# A minibinder against phosphoribosyl-ATP pyrophosphatase, one change at a time

The target is phosphoribosyl-ATP pyrophosphatase from Pseudomonadota.

Target sequence: MAGRASDARAGAELLSALAEVIEQRRQADPEQSYVAKLHARGLDEMLKKLGEESAETIIAGKNDDSDALVSEMADLWFHSLIVLAARGRHPDDVLDELARRFGLSGIAEKAARRASGQRSDKNDK

Starting binder sequence: QEPFNENSPAPRLFRAVVSALAASPEARGLLESLRSHVAGIEDRSEGARKLKRFLLRVIDRALAQ

Co-folded model of the target and the binder:
């Protein structure tokens, strides 16, 4: 039984959690962390990886192999988050832009609450 | 429906990366590595082969400059 997260909010929360993991790993020992190693090598290496994953993704789309497409898209998203982190940005900034383009106010409201500096006052329960 | 003309969104990200690497002379080795990577991607359809050829052409034009 596949435990798919079909909740759109769970997906956005996952992106934020990945950004936190990436930020932690950027600060780790490059010998112990791929993210730290990639960051230490510089932006051109990060962009090269982004190019690789973008090519893998679009070619997988043409190969009619949906599992490969998902796998390569995950790699593309991961490296996109690394580039964002290298510029001090967060995936919510991208979600805000998309929400503005497509009129998706629910996503913008969540980002606006976070941007207002509200402490994490979400109850544990 | 034309999937990969010069203005298609899918090739735009890839071209932006190639341009960024090409603008940096010290990144030429990375651009060559990117070409080698793309050349090795499996293409199992005519559409994939055409797209891969286009991507390689983008890199080759950048390397020629």
């Amino acid at each position: 039984m596949a435990g798919r997260a079909s909740d759109a909010r769970a997906g956005a929360e996952l992106l934020s959690a990945l950004a936190e993991v990436i930020e932690q790993r950027r600060q780790a020992d490059p010998e112990q962390s791929y993210v730290a190693k990639l960051h230490a090598r510089g932006l051109d290496e990060m962009l090269k990886k982004l190019g690789e994953e973008s090519a893998e993704t679009i070619i997988a789309g043409k190969n009619d192999d949906s599992d490969a497409l998902v796998s390569e898209m995950a790699d593309l998203w991961f490296h996109s988050l690394i580039v964002l982190a290298a510029r001090g940005r967060h995936p919510d900034d991208v979600l805000d832009e998309l929400a503005r383009r497509f009129g998706l106010s629910g996503i913008a409201e969540k980002a606006a609450r976070r941007a207002s500096g509200q402490r994490s006052d979400k109850n544990d329960k | 429906q034309e999937p990969f003309n010069e203005n298609s969104p899918a090739p735009r990200l890839f071209r932006a990366v190639v341009s960024a690497l090409a603008a940096s002379p010290e990144a030429r080795g990375l651009l060559e590595s990117l070409r080698s990577h793309v050349a090795g991607i499996e293409d199992r359809s005519e559409g994939a082969r055409k797209l891969k050829r286009f991507l390689l052409r983008v890199i080759d034009r950048a390397l020629a400059q």

All structures and binding effects described here are computed predictions, and none is an experimental measurement.

## Step 1: L to D at position 21

Next to the starting design, our first parent sequence, the variant with L to D at position 21 is predicted to bind the target worse. L21, in the binder's first helix, rests against target D44 and K48. With aspartate there, the binder cannot be placed on the target with confidence. A carboxylate might pair with the lysine, but it would also sit near another acid and give up leucine's nonpolar surface, and these costs probably dominate. The parent sequence keeps L21.

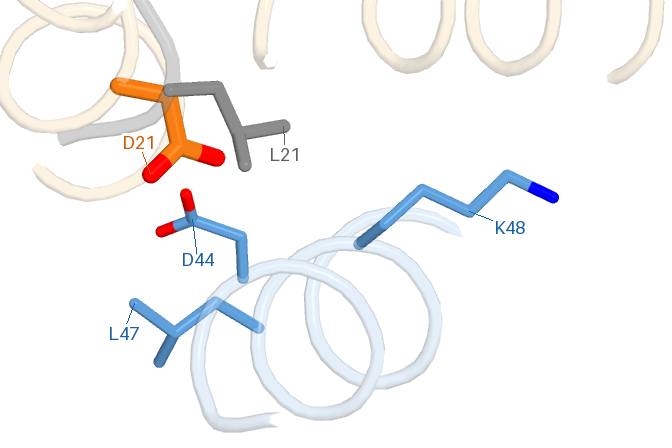
L to D at position 21, overlaid on the parent's pose, with the old side chain in gray, the new one in orange and target D44, L47 and K48 in blue. Only one of the repeated predictions is pictured each time, with dashes for its possible hydrogen bonds; the description keeps to bonds found in a majority of the models.

## Step 2: L to S at position 30

Predicted affinity following L to S at position 30 turns out about the same. In the binder's second helix, L30 lies against target D44, E45 and K48. Serine loses D44, still touches K48 and forms a hydrogen bond to E45. The new polar contact plausibly makes up for the lost packing. A tie does not displace the parent sequence, so L30 stays.

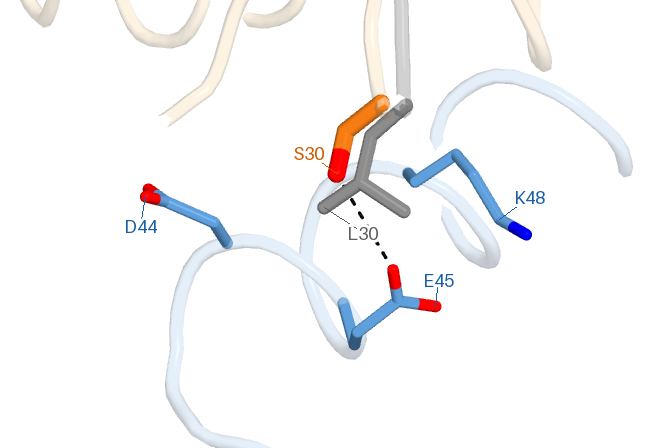
L to S at position 30, with target D44, E45 and K48.

## Step 3: I to L at position 41

If I is changed to L at position 41, binding is expected to be essentially untouched. From the binder loop between the second and third helices, either isomer covers target A55, E56 and I59. Binder L51 and L55 lose touch with target I59 in the variant, at no evident cost. The site seems to accept an aliphatic group of this size with either branching pattern. I41 is retained.

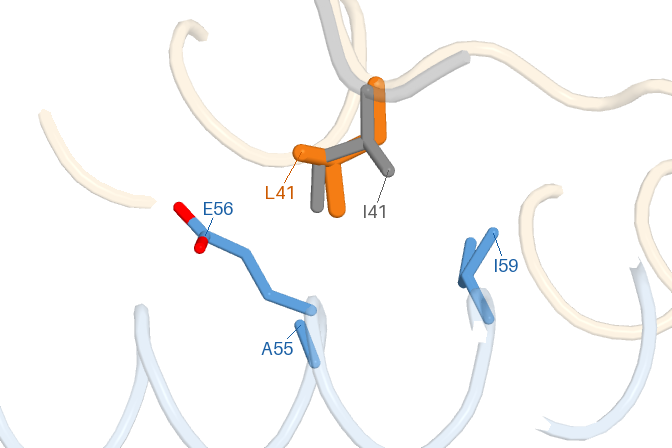
I to L at position 41, with target A55, E56 and I59.

## Step 4: S to M at position 24

Modeling suggests that, upon S to M at position 24, the binder loses affinity for the target. S24 sits in the loop after the binder's first helix and only grazes target D44. The methionine variant has no reliable bound arrangement, so there are no new contacts to inspect. A small hydroxyl group may simply be a better neighbor for a carboxylate than a long nonpolar chain is. The change is dropped.

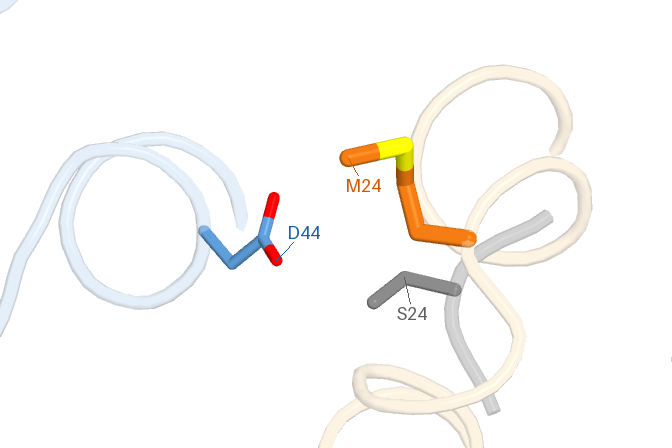
S to M at position 24, beside target D44.

## Step 5: L to K at position 55

Compared with the parent sequence, the variant with L to K at position 55 is predicted to bind less well. L55, in the binder's third helix, meets a nonpolar patch made of target A55, I58 and I59. With lysine, the binder's placement becomes uncertain. Burying a charge means stripping away its water, and this patch offers no opposite charge in return, which likely explains the loss. L55 remains.

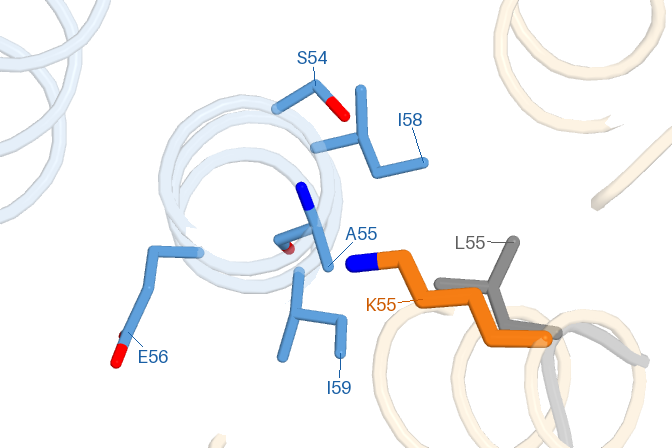
L to K at position 55, overlaid on the parent's pose, with target S54, A55, E56, I58 and I59.

## Step 6: S to T at position 45

Computed affinity after S to T at position 45 comes out higher. S45, in the loop leading into the binder's third helix, forms a hydrogen bond to the backbone of target K62. Threonine keeps that bond and also leans on target N63. It carries serine's hydroxyl plus a methyl group, so the gain probably comes from adding surface without sacrificing the polar contact. T45 enters the parent sequence.

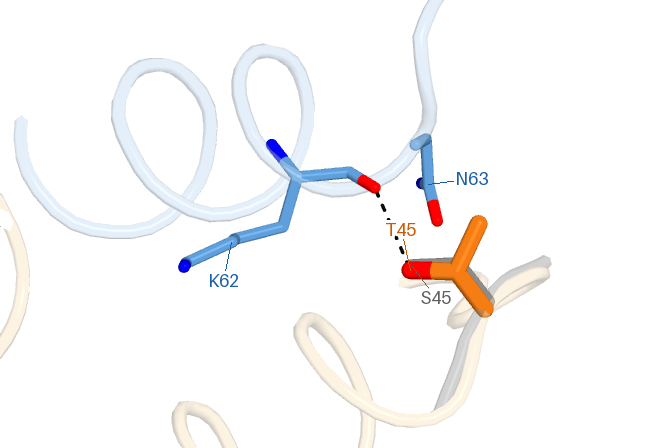
S to T at position 45, with target K62 and N63.

## Step 7: A to R at position 48

With A changed to R at position 48, binding is expected to be compromised. A48, early in the binder's third helix, sits against target K62. Arginine reaches target I59, K62 and N63, hydrogen bonding to the last, and binder L13 picks up target L50. However, the backbones of binder E42 and R44 lose their hydrogen bonds to target N63, and binder F4 parts from target K62. The new contacts apparently fail to repay the disturbance to the neighboring loop, so judge a change by the whole interface. A48 stays.

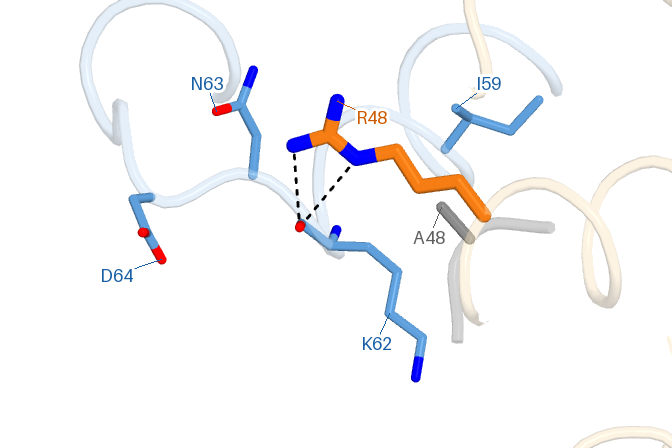
A to R at position 48, with target I59, K62, N63 and D64.

## Step 8: K to Y at position 52

Modeling indicates that K to Y at position 52 costs the binder a great deal of affinity. K52, in the binder's third helix, lies against target I59, a reminder that lysine has a hydrocarbon stem as well as a charge. The tyrosine variant yields no trustworthy complex. A rigid ring may not fit where a flexible chain does, although the original contact alone does not explain so large a loss. K52 is kept.

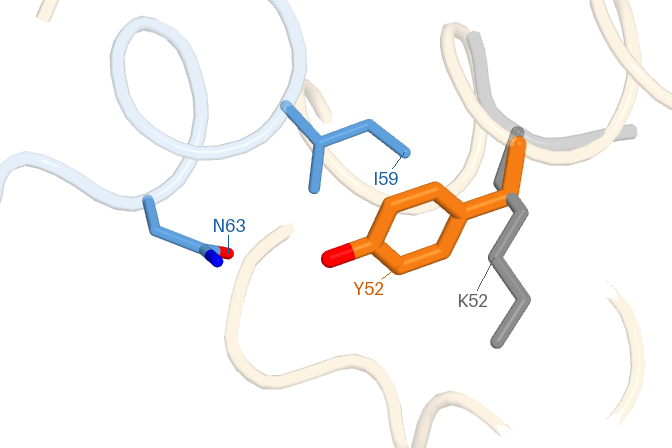
K to Y at position 52, overlaid on the parent's pose, with target I59 and N63.

## Step 9: F to N at position 14

Set beside the parent sequence, the variant with F to N at position 14 is predicted to bind far worse. F14, in the binder's first helix, covers target G51 and A55. Such small residues leave a shallow, open surface on a helix, well suited to an aromatic ring. Asparagine is smaller and polar and presumably cannot fill that space, and the variant finds no convincing position on the target. F14 remains.

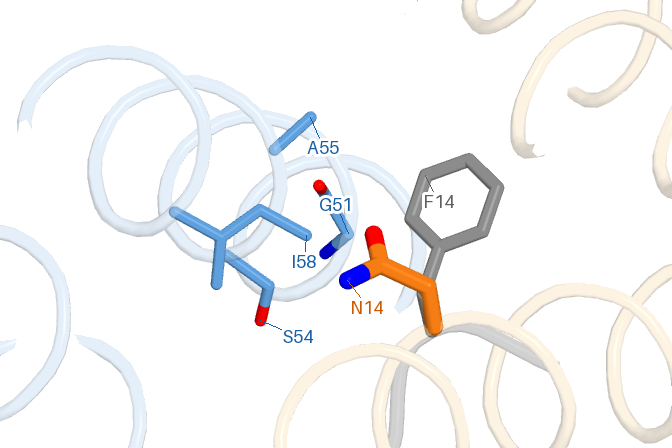
F to N at position 14, with target G51, S54, A55 and I58.

## Step 10: A to L at position 20

Predicted affinity following A to L at position 20 turns out lower. A20, in the binder's first helix, makes only glancing contact with target L47. Leucine would be a chemical match for that neighbor, yet the variant cannot be positioned reliably. Crowding is a possible cause: a light contact does not imply that there is room for a larger side chain. The parent sequence keeps A20.

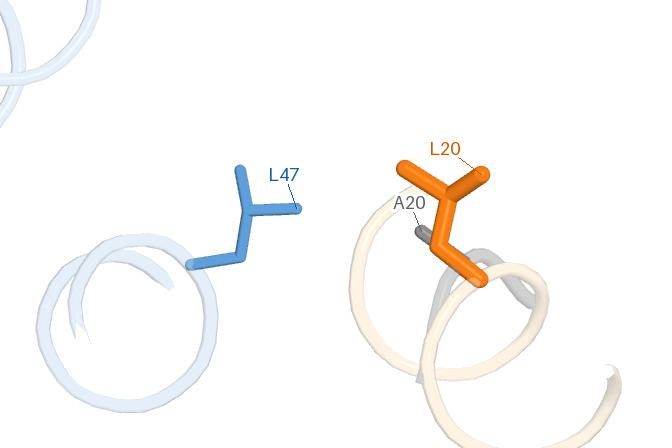
A to L at position 20, beside target L47.

## Step 11: S to W at position 33

If S is changed to W at position 33, binding is predicted to suffer. S33, in the binder's second helix, forms a hydrogen bond with target K48. Tryptophan lies against the same lysine, but the bond is gone. A serine oxygen can accept a hydrogen bond from an ammonium group, whereas the indole NH is a donor, and the added bulk seems a poor substitute. S33 is retained.

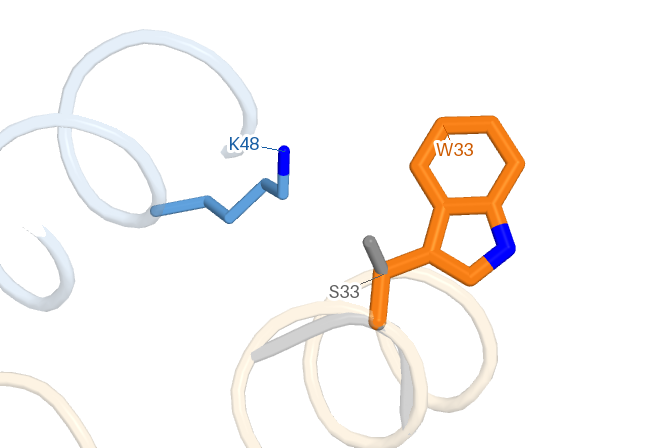
S to W at position 33, beside target K48.

## Step 12: E to A at position 26

Modeling suggests that, upon E to A at position 26, the binder gains affinity. This position is in the loop between the binder's first and second helices, and neither residue touches the target consistently, so contacts do not explain the result. One possibility is that removing a negative charge eases repulsion from acidic target residues such as D44. A26 is carried forward alongside T45.

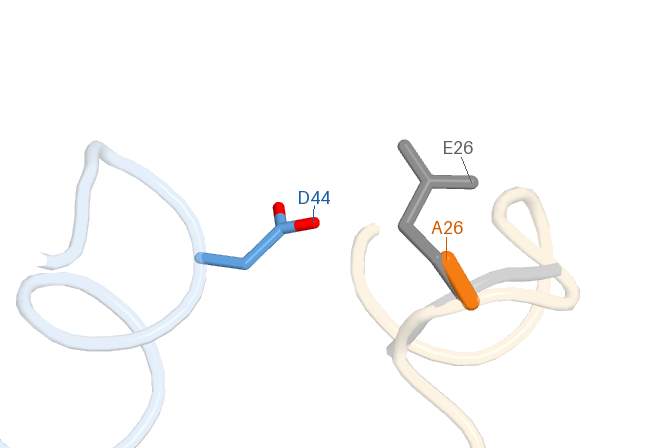
E to A at position 26, with target D44.

## Step 13: L to V at position 30

Next to the parent sequence, the variant with L to V at position 30 is predicted to bind worse. Valine still meets target D44 and K48 from the binder's second helix but no longer reaches target E45, and binder L21 loses its contact with target K48. Recall that serine is tolerated here in step 2. Leucine and serine each engage target E45, by packing or by a hydrogen bond, which may be why the seemingly conservative valine is the one that loses ground. L30 stays.

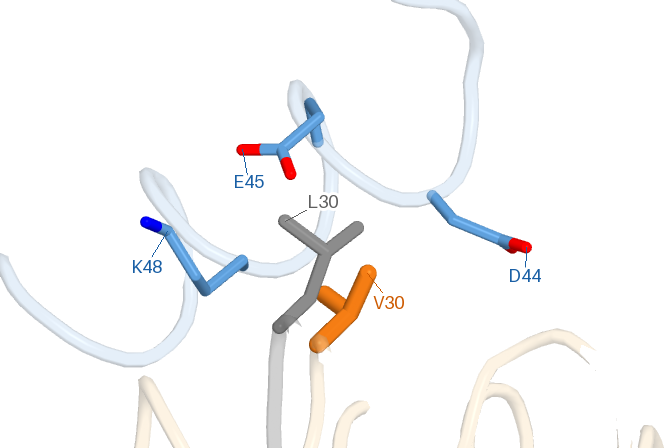
L to V at position 30, with target D44, E45 and K48.

## Step 14: G to D at position 47

Computed affinity after G to D at position 47 is about unchanged. G47, near the start of the binder's third helix, just brushes target K62. Aspartate makes fuller contact with that lysine, but no salt bridge appears. Placing opposite charges near each other need not pay, perhaps because water already satisfies both. The parent sequence keeps G47.

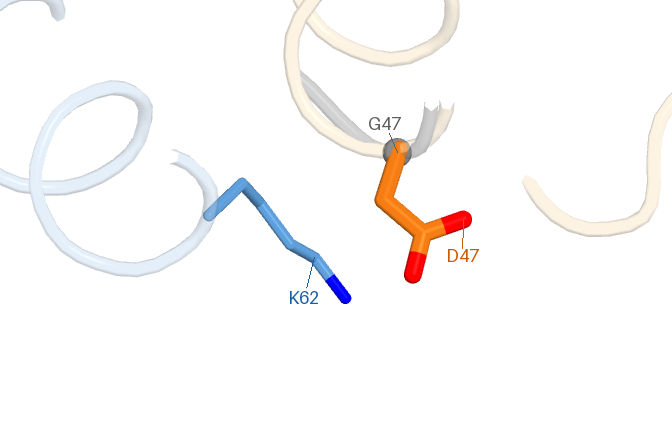
G to D at position 47, beside target K62.

## Step 15: A to L at position 10

With A changed to L at position 10, binding is expected to improve. A10, in the binder's first helix, touches target I58, while leucine extends to target T57 and L76 as well. Other contacts shift: binder P11 gains target I58 and binder V17 gains target L50, whereas binder L13 leaves target S54 and binder L51 leaves target I59. The longer side chain probably fills a largely nonpolar space that alanine leaves open. L10 joins the parent sequence.

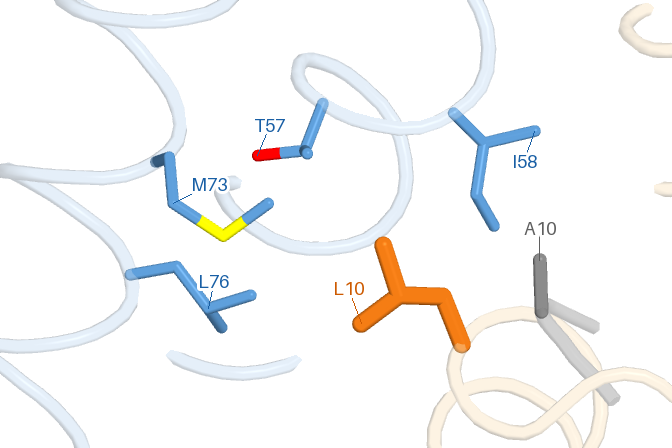
A to L at position 10, with target T57, I58, M73 and L76.

## Step 16: V to W at position 17

Modeling indicates that, upon V to W at position 17, the binder's affinity falls sharply. V17, in the binder's first helix, nestles among target L47, L50 and G51. With tryptophan, no dependable bound structure emerges. Both residues are hydrophobic, so size is the likely problem: an indole in a space suited to valine could hold the helices apart. V17 remains.

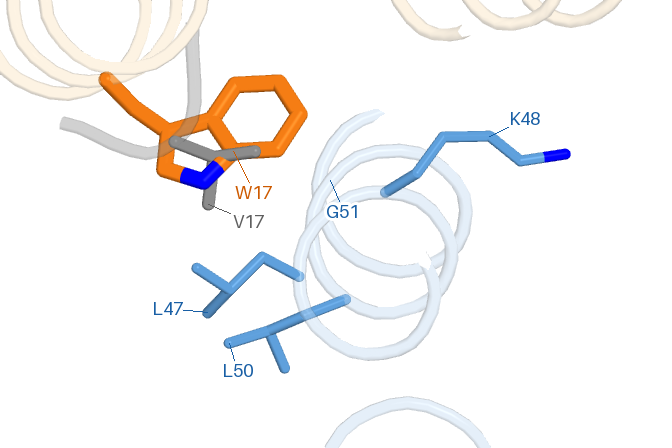
V to W at position 17, with target L47, K48, L50 and G51.

## Step 17: A to P at position 48

Compared with the parent sequence, the variant with A to P at position 48 is predicted to bind less well. Proline preserves alanine's contact with target K62. Yet binder E42 and R44 lose their backbone hydrogen bonds to target N63, and R44 also stops resting against it. Arginine breaks the same bonds in step 7. Proline's constrained ring and arginine's bulk may therefore share a consequence, which is to unsettle the loop before the binder's third helix. A48 is kept.

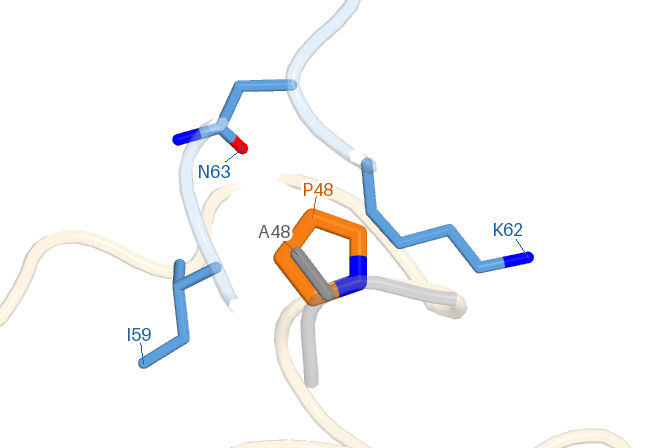
A to P at position 48, with target I59, K62 and N63.

## Step 18: L to A at position 51

Predicted affinity following L to A at position 51 turns out higher. In the current parent sequence, L51 of the third helix presses on target I58 and K62, and alanine scarcely reaches either. No new contact accounts for the gain. Since binder L10, P11 and L55 also gather around target I58, a smaller residue may relieve crowding, but this is conjecture. A51 is carried forward.

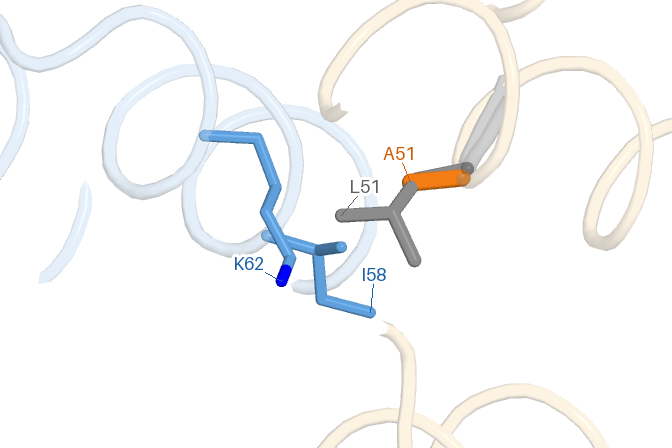
L to A at position 51, with target I58 and K62.

## Step 19: L to A at position 10

If L is changed to A at position 10, binding is expected to weaken. In this parent sequence, L10 of the first helix contacts target T57 and I58, and alanine holds on to I58 alone. Binder L13 regains target S54, while binder F4 loses target I58. This reversal of step 15 suggests that leucine's reach is useful whether binder position 51 holds leucine or alanine. L10 stays.

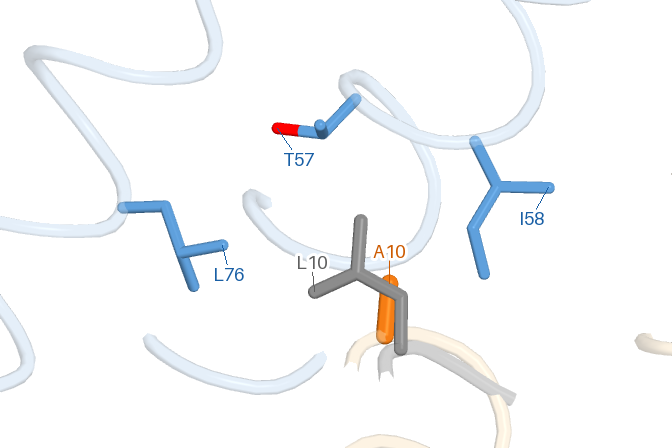
L to A at position 10, with target T57, I58 and L76.

## The resulting design

The best design of the series is the one made in step 18. It carries A to L at position 10, E to A at position 26, S to T at position 45 and L to A at position 51. It is predicted to bind far better than the starting design, and its interface is modeled with confidence.

Final binder sequence: QEPFNENSPLPRLFRAVVSALAASPAARGLLESLRSHVAGIEDRTEGARKAKRFLLRVIDRALAQ

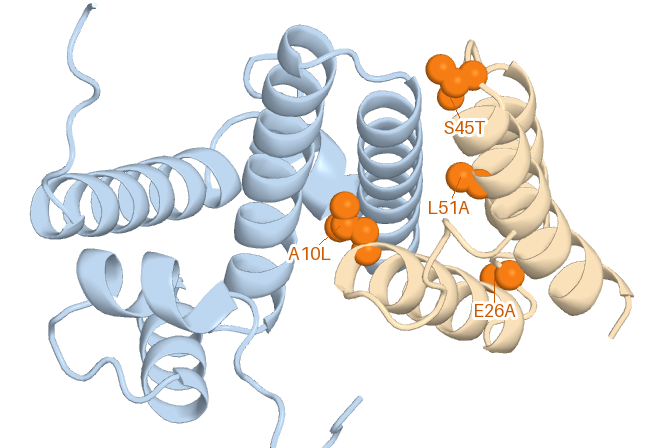
The whole final complex, with the target in pale blue, the binder in pale orange and the side chains that differ from the start as orange spheres.

## What this target wants from a binder

The predictions favor a nonpolar core sized to the target's helical face from L47 to I59. On the binder, this means leucine at position 10 against target T57 and I58, an aromatic ring at 14 over target G51 and A55, and a compact valine at 17. Isoleucine or leucine at binder position 41 and leucine at 55 cover the patch around target A55 and I59, with a flexible lysine at 52 alongside.

Near the charged target residues D44, E45 and K48, the favored binder has leucine at 21 and serines at 24 and 33, which in the final model hydrogen bond to target D44 and K48 respectively. Binder position 30 does best with a side chain that engages target E45, and alanine is preferred to glutamate at 26.

Around target K62 and N63, the predictions favor preserving the backbone hydrogen bonds from binder E42 and R44, with R44 also forming a salt bridge to target D65. Threonine suits binder position 45, and alanine suits 48 and 51.

The predictions argue against charged or polar replacements for binder F14, L21 and L55, against bulkier residues at binder positions 17, 20, 24, 33 and 52, and against arginine or proline at 48. The largest predicted losses come from asparagine at 14, tryptophan at 17 and tyrosine at 52. Added bulk is favored only where there appears to be room for it, as at binder positions 10 and 45.